The target is the enamine deaminase RidA from Alphaproteobacteria, a member of a family that hydrolyses reactive intermediates of amino acid metabolism. The site considered here is a pair of helices and their neighbouring loops, a surface that mixes hydrophobic, polar and charged side chains. The binder is a 112-residue nanobody, numbered sequentially along its chain, as is the target. All structures and effects on binding described here are computed, and however plausible, none has been measured.

Target sequence: MPLSRGVAAGGFIFVSGQLGFGPDGELVEGGVSVQTQKTLLNIEAILQQAGATLDDVVKVTGWLASETDFPLFNEVYGAFFKFSPPARSMVVSKLLIPGALVELEAVAVCKT

Starting nanobody: EVQLVESGGGLVQAGGSLRLSCVASGIIVSTRQLAWYRQPPGNERDWVATIYRDIILYADSVKGRFTVSRDNAKNTLYLQMNSLEPEDTATYYCWDLNDTIWGQGTLVTVSS

Predicted structure:
């Protein structure tokens, strides 16, 4: 696919949309709750390669496959962003990967 | 090599309690994203709970009844199961979400 997982530019790190893929390249079992957990950890792994963490995220954009999943998604998301949560946009959309329930992209501030 | 070995299963009456243990080798439990899953007889594996750093998340079906904890000195993850119901009957597995290998699990049978 013609994309980078993360791009640092202008003092920010732009993280491509992530899904709940485990190390075997398959979506993790456990529905939207576990897919959200793994999606956020996949974002964190990309940020860590650039010396950043989820605490440096200032913007999240997300897509859910179903509006009925929003309460479960939001519970997990809130556990990862308890303090000073980033700006956020969320919409419902069909996702390109079969079985995917959530996709998140993030923008973080680079550490100097 | 990573190994996670579950124990503590058995037969218990409805309303009873059990504590499951998961002894780890090849990883340090305090640094990993670890989960409890269960597989009821003849059904798919279900997510039960996840622990990562100070974040603990539970499936709705077990909230208020099950508690996850760690003993770092013993490199062991626990699942305290209270107020057990027949629907909790399953083989219980612990799993590192960055691993593709499942152990043999420990069977919990809850009789009415």
């Amino acid at each position: 696919m013609p994309l980078s997982r993360g791009v640092a530019a202008g003092g920010f790190i732009f993280v491509s949309g992530q899904l709940g893929f485990g190390p075997d390249g398959e979506l993790v079992e456990g529905g939207v709750s576990v897919q959200t957990q793994k999606t956020l950890l996949n974002i964190e792994a990309i940020l860590q390669q650039a010396g950043a963490t989820l605490d440096d995220v200032v913007k999240v954009t997300g897509w859910l496959a179903s509006e009925t999943d929003f309460p479960l998604f939001n519970e997990v998301y809130g556990a990862f962003f308890k303090f000073s949560p980033p700006a956020r946009s969320m919409v419902v959309s069909k996702l390109l990967i079969p079985g995917a329930l959530v996709e998140l992209e993030a923008v973080a501030v680079c550490k100097t | 090599e990573v190994q996670l070995v579950e124990s503590g299963g058995g037969l218990v009456q409805a309303g009873g309690s059990l504590r499951l243990s998961c002894v780890a080798s090849g990883i340090i439990v305090s640094t990993r994203q670890l989960a409890w899953y269960r597989q009821p007889p003849g059904n798919e594996r279900d997510w039960v709970a996840t622990i990562y750093r100070d974040i603990i998340l539970y499936a709705d079906s077990v909230k208020g009844r099950f508690t996850v904890s760690r003993d770092n000195a013993k490199n062991t993850l626990y699942l305290q199961m209270n107020s057990l119901e027949p629907e909790d009957t399953a083989t219980y597995y612990c799993w590192d979400l960055n691993d593709t290998i499942w152990g043999q699990g420990t069977l919990v049978t809850v009789s009415s």

In the starting model, the nanobody's Q33, in CDR1, and its T50, Y52, I55 and L57, in CDR2, face the target helices that carry Q37, L41, E44, V76, A79 and F80. Framework residues reach target E29, S33, V34 and E75, while CDR3 lies near the target loop at P23. Every change is made in the nanobody, and each design is built on and compared with the current lead, initially this starting sequence.

The first design combines Q33F, T50S, Y52L and D99V, and is expected to reduce affinity greatly. F33 lies against target Q37, K38 and L41 but cannot make the glutamine's hydrogen bond to Q37. S50 keeps its own bond to Q37 with less packing, and L52 reaches target F80 while giving up the bond to E44. V99, like the aspartate, only grazes the target. The added hydrophobic contact apparently fails to repay the lost polar bonds, though no single change can be blamed.

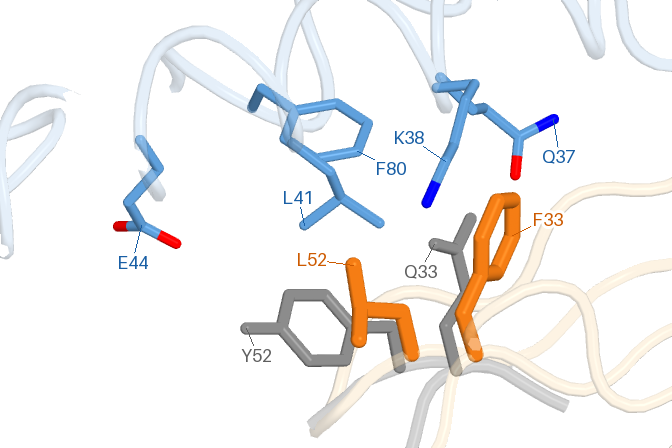
Q33F and Y52L beside target Q37, K38, L41, E44 and F80, with old side chains in gray, new ones in orange and target residues in blue. In every panel, a dashed line is a polar contact in that particular model; the text follows the consensus of the predictions, so the two can differ.

Y52H, D54E, I55N and N98K together are also expected to weaken binding sharply. No reliable bound arrangement emerges, so only the old contacts offer clues. Histidine is shorter than the tyrosine that reaches target E44, and asparagine puts a polar amide where I55 meets the nonpolar A79 and F80. Binder D54 and N98 have only marginal contacts to lose.

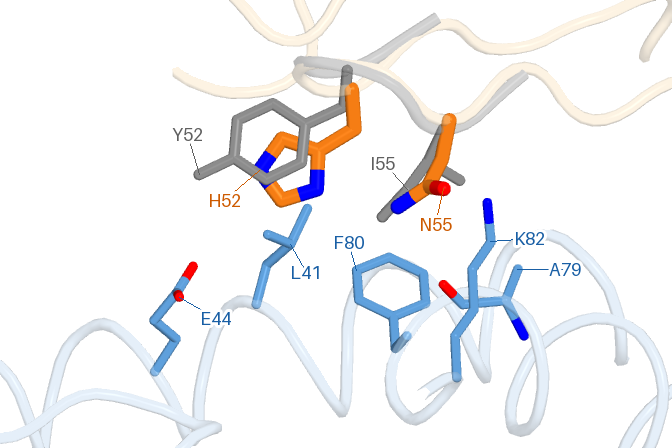
Y52H and I55N, laid onto the earlier design's pose, with target L41, E44, A79, F80 and K82.

A large fall in affinity is predicted for T50L with I55K, and the model cannot place this nanobody with any certainty. Leucine lacks the hydroxyl through which T50 bonds to target Q37, while lysine brings a charge to the hydrophobic patch at target A79 and F80. Either could be responsible.

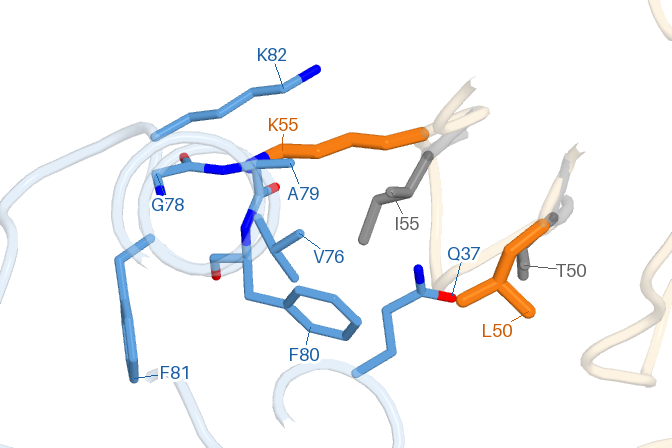
T50L and I55K, laid onto the earlier design's pose, near target Q37, V76, A79 and F80.

The design carrying Y52H, D54N, D99S and T100A is expected to reduce affinity substantially. Its binding mode is again unresolved. It removes the tyrosine that bonds to target E44 and trims T100, which rests against target P23 and D24. Y52H is shared with an earlier design, which casts suspicion on it without isolating it.

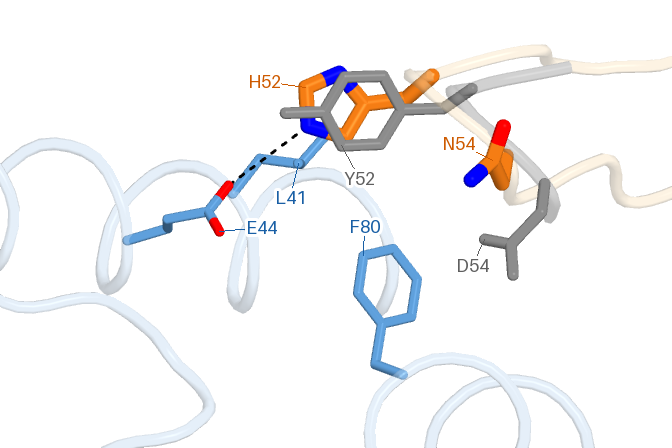
Y52H and D54N, shown with target L41, E44 and F80.

N98F alone, in CDR3, is expected to lower affinity severely. The asparagine only brushes target P23 and K38, and the variant yields no dependable complex, so the contacts do not explain the result. The ring may be hard to accommodate among its present neighbours.

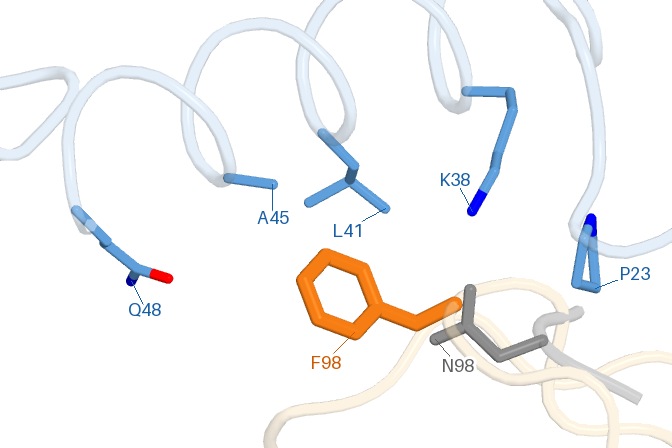
N98F, shown with target P23, K38, L41, A45 and Q48.

Pairing Y52F with T100N is expected to reduce affinity. F52 still leans on target L41 but has no hydroxyl to offer E44. N100 keeps contact with target P23 and loses D24, and binder Q33 no longer bonds to Q37. The result suggests that the tyrosine's polar tip matters as well as its ring, although the other losses may contribute.

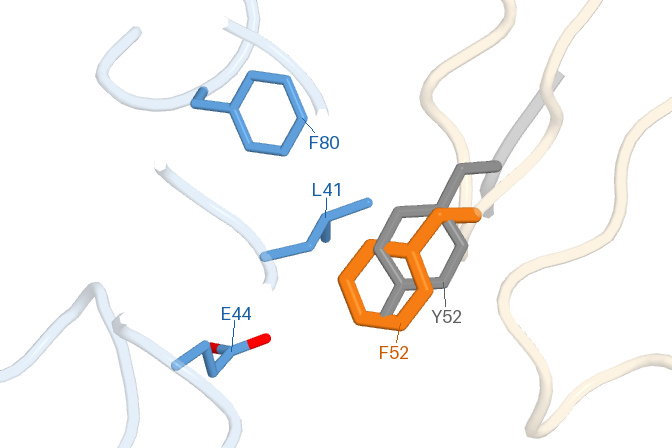
Y52F beside target L41, E44 and F80.

With Q33E and I55R, predicted affinity drops steeply. E33 trades the hydrogen bond to target Q37 for a salt bridge with K38. R55 bonds to the backbone of target A79 and still touches F80, but loses the isoleucine's packing against A79. New polar contacts are not necessarily gains, perhaps because charged groups pay heavily for leaving water.

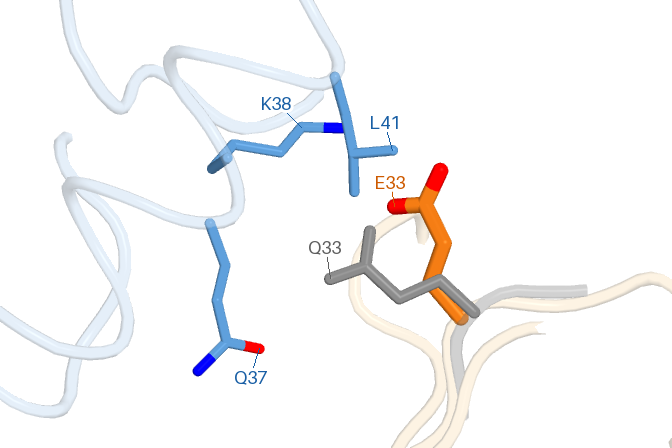
Q33E beside target Q37, K38 and L41.

T50K with I55F is likewise expected to reduce affinity greatly, and no trustworthy complex is obtained. A long, charged lysine replaces the compact threonine at target Q37, and a rigid ring replaces the isoleucine at A79 and F80. Position 55 stays hydrophobic, so the likely problems are its shape, the lysine, or both.

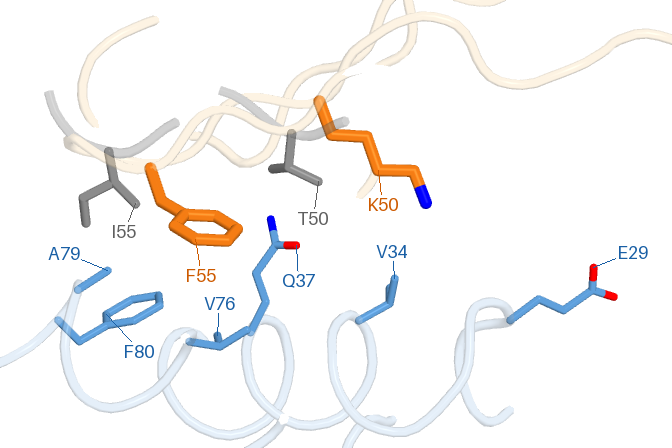
I55F and T50K, shown with target E29, V34, Q37, V76, A79 and F80.

The combination of Y52F, D54N, L57F and L97F carries a large predicted loss of affinity. The model settles on no clear orientation. Besides deleting the hydroxyl that bonds to target E44, the design enlarges two leucines, L57 against target Q37 and V76 and L97 near V34 and K38. Crowding is a plausible cause, but cannot be separated from the lost bond.

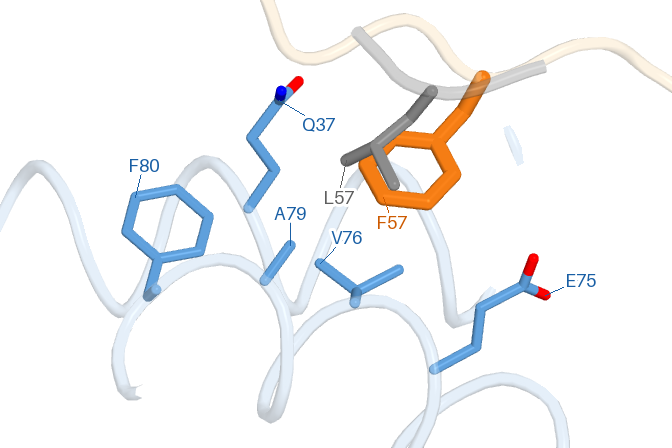
L57F, shown with target Q37, E75, V76, A79 and F80.

On its own, L97P is expected to weaken binding markedly. The leucine touches target P23, V34 and K38 only lightly, yet the variant cannot be docked convincingly. Proline restricts the backbone and removes its amide hydrogen, so a distorted CDR3 is a likelier explanation than the loss of those faint contacts.

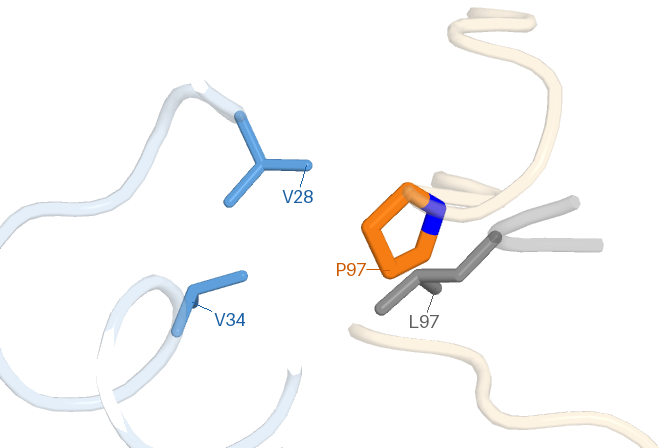
L97P, shown with target V28 and V34.

The single change T50N is expected to reduce affinity greatly and leaves the binding mode undetermined. T50 both hydrogen bonds to target Q37 and fits against it. Asparagine can also form hydrogen bonds, but has a different reach and lacks threonine's branched shape. Polarity alone therefore seems insufficient here.

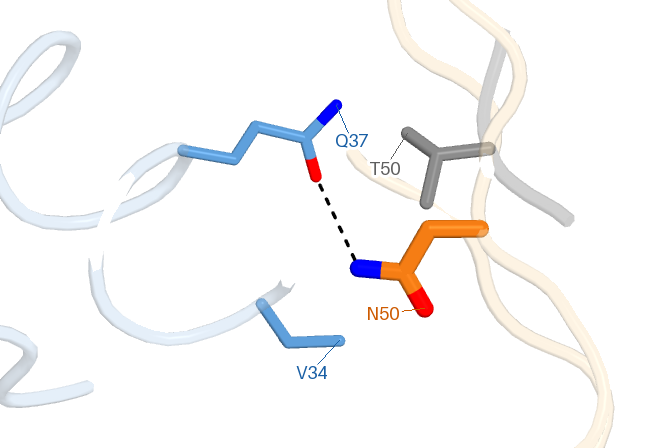
T50N, shown with target V34 and Q37.

L97M, also made alone, is expected to enhance affinity. Methionine keeps the leucine's light contacts and extends them to target Q37 and L41. Elsewhere, binder L57 gains contact with target A79, while Q33 loses its bond to Q37. The flexible, unbranched side chain probably follows the helix surface more closely. This design becomes the current lead.

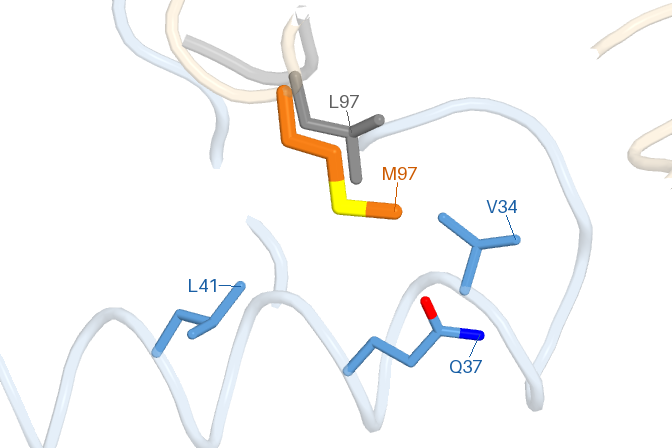
L97M beside target V34, Q37 and L41.

Adding Q33E and N98S to that lead is expected to reduce affinity. E33 again forms a salt bridge with target K38, but serine loses the hydrogen bond that N98 makes to the same lysine in the current lead. Binder L57 also slips away from target A79. As in the earlier design with E33, pairing with K38 does not make up for whatever else is lost.

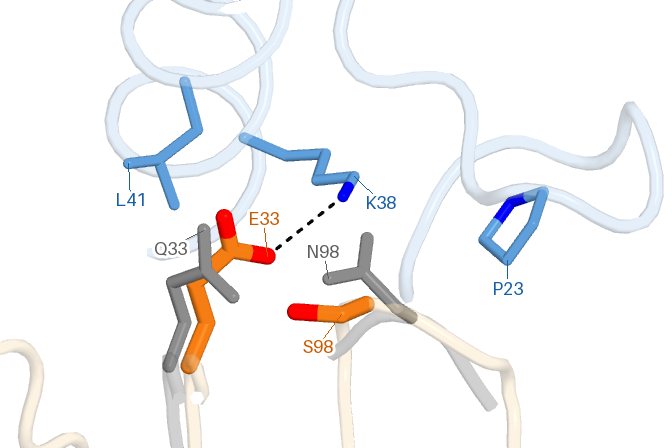
Q33E and N98S beside target P23, K38 and L41.

Weaker binding is predicted for Q33N, D54E, I55W and M97V together. The nanobody shifts on the target, with W55 leaving A79 and F80 for F83, and E54 making no lasting contact. N33 stays on target L41, and V97 meets Q37 and L41 with a backbone bond to K38. In the framework, Y37 moves toward target S33 and V34, and both Y37 and R45 release E29. The bulky tryptophan may drive this shift, and the lost hold on E29 may account for its cost.

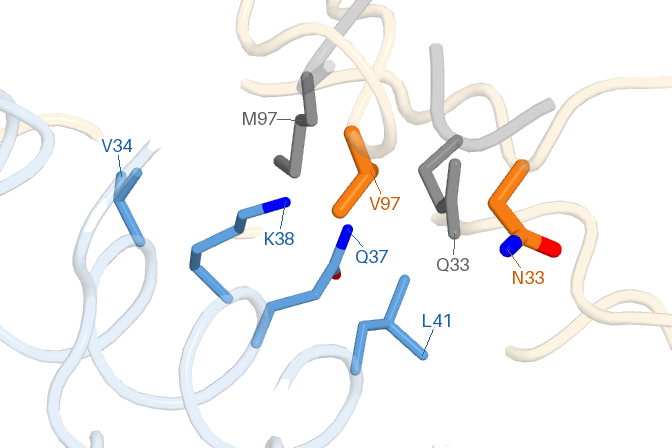
M97V and Q33N beside target V34, Q37, K38 and L41.

R32H with D99T is expected to enhance affinity. Position 32 makes no stable target contact before or after, and position 99 still only skims P23, so direct contacts do not explain the gain. Nearby, binder Q33 recovers its bond to target Q37, W95 meets V34 and M97 settles against K38, while N98 loses its bond to K38 and T100 leaves D24. The changes may act indirectly through loop shape. Both join L97M in the current lead.

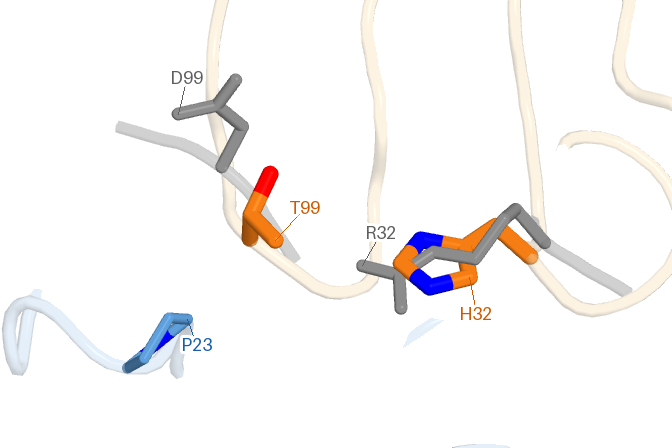
D99T and R32H, shown with target P23.

Q33V with R53N is expected to leave affinity about the same. V33 keeps contact with target L41 without bonding to Q37, and N53 gives up the salt bridge that R53 makes with target E44 in the current lead. Small contacts rearrange, with binder W102 gaining target E29 and W95 losing V34, for example. The two polar interactions appear dispensable or compensated, and the lead is unchanged.

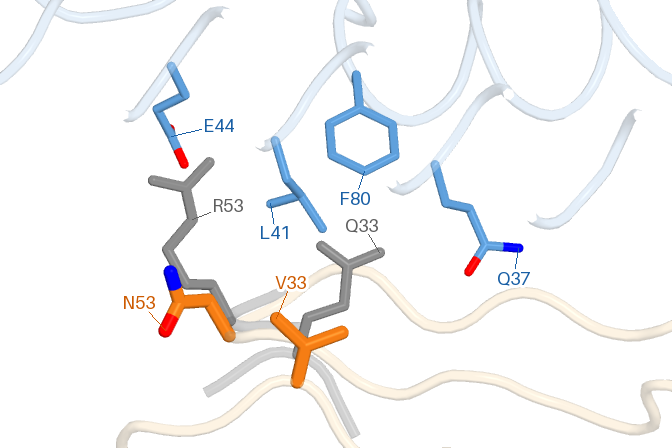
Q33V and R53N beside target Q37, L41, E44 and F80.

The design combining T31E, Q33A, N98F and T100G is expected to enhance affinity. F98 now rests on target L41, while A33 withdraws to its edge and drops the bond to Q37. G100 loosens contact with target P23, and position 31 remains off the interface. Binder D54 gains a backbone bond to target K82, as Y52 loses F80 and W95 loses V34. N98F alone was strongly unfavourable in the starting sequence, so its setting matters, and the smaller residues at 33 and 100 may make room for the ring. All four changes pass into the current lead.

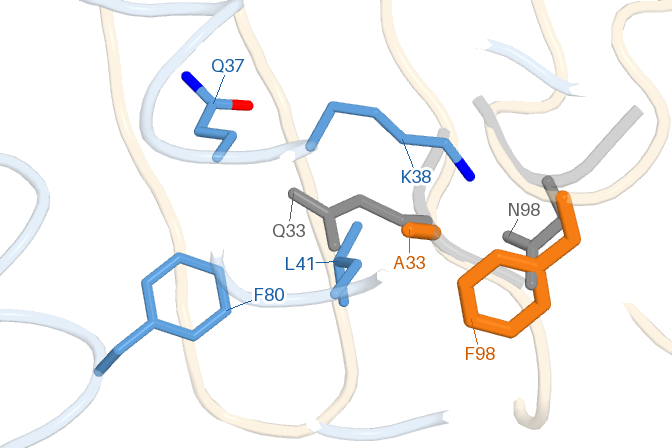
N98F and Q33A beside target Q37, K38, L41 and F80.

D54N with F98D has little predicted effect on affinity. N54 loses the backbone bond to target K82, and D98 leaves L41 to sit loosely near P23 and K38. Neither lost contact seems essential, which cautions against crediting the previous gain to F98 alone. The current lead is retained.

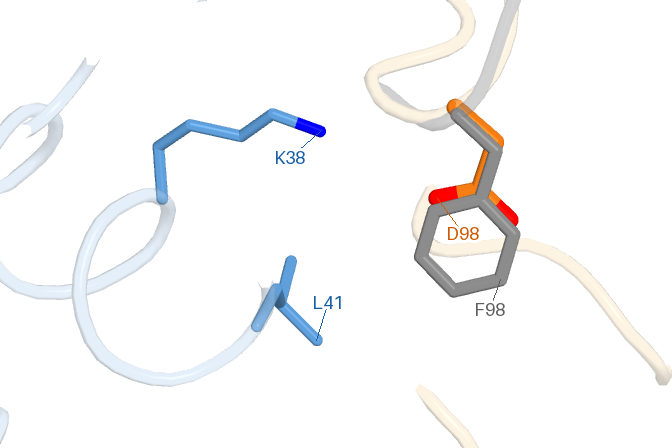
F98D beside target K38 and L41.

The best design overall therefore carries T31E, R32H, Q33A, L97M, N98F, D99T and T100G. It is expected to bind far more strongly than the starting nanobody, and its interface is modelled with confidence.

Final nanobody: EVQLVESGGGLVQAGGSLRLSCVASGIIVSEHALAWYRQPPGNERDWVATIYRDIILYADSVKGRFTVSRDNAKNTLYLQMNSLEPEDTATYYCWDMFTGIWGQGTLVTVSS

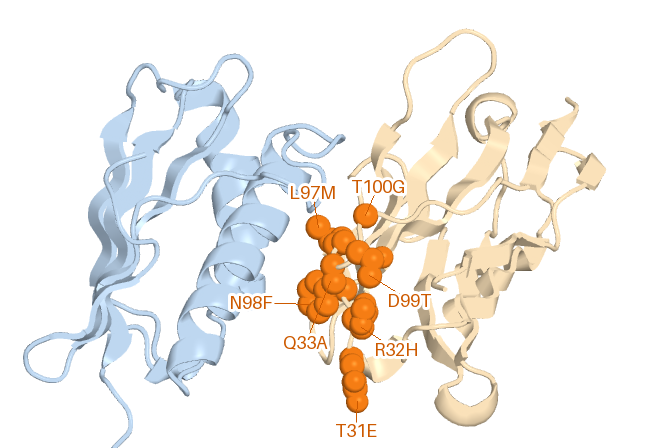
The whole final complex, with the target in pale blue, the nanobody in pale orange and the side chains that differ from the start as orange spheres.

For this target, the predictions favor preserving the CDR2 face and its supporting framework. Binder position 50 suits threonine, whose compact hydroxyl-bearing side chain fits target Q37. Position 52 suits tyrosine, with its ring on target L41 and its hydroxyl at E44, while the aliphatic I55 and L57 cover the patch formed by target V76, A79 and F80. Every design altering these positions is predicted to bind more weakly, although only position 50 is changed in isolation. The framework, never itself changed, supplies Y37 and R45 at target E29, W47 at S33 and V34, and K63 at E75.

The room for predicted improvement lies in CDR3 and CDR1. Position 97 favors a flexible hydrophobic side chain, methionine, lying along target Q37, K38 and L41. Position 33 can be small, and position 98 accepts either phenylalanine or aspartate once its surroundings have changed. The predictions argue against proline at 97 and asparagine at 50 and, less directly, against glutamate at 33, charged or bulky residues at 55, removal of the Y52 hydroxyl, and any shift that pulls the framework away from target E29.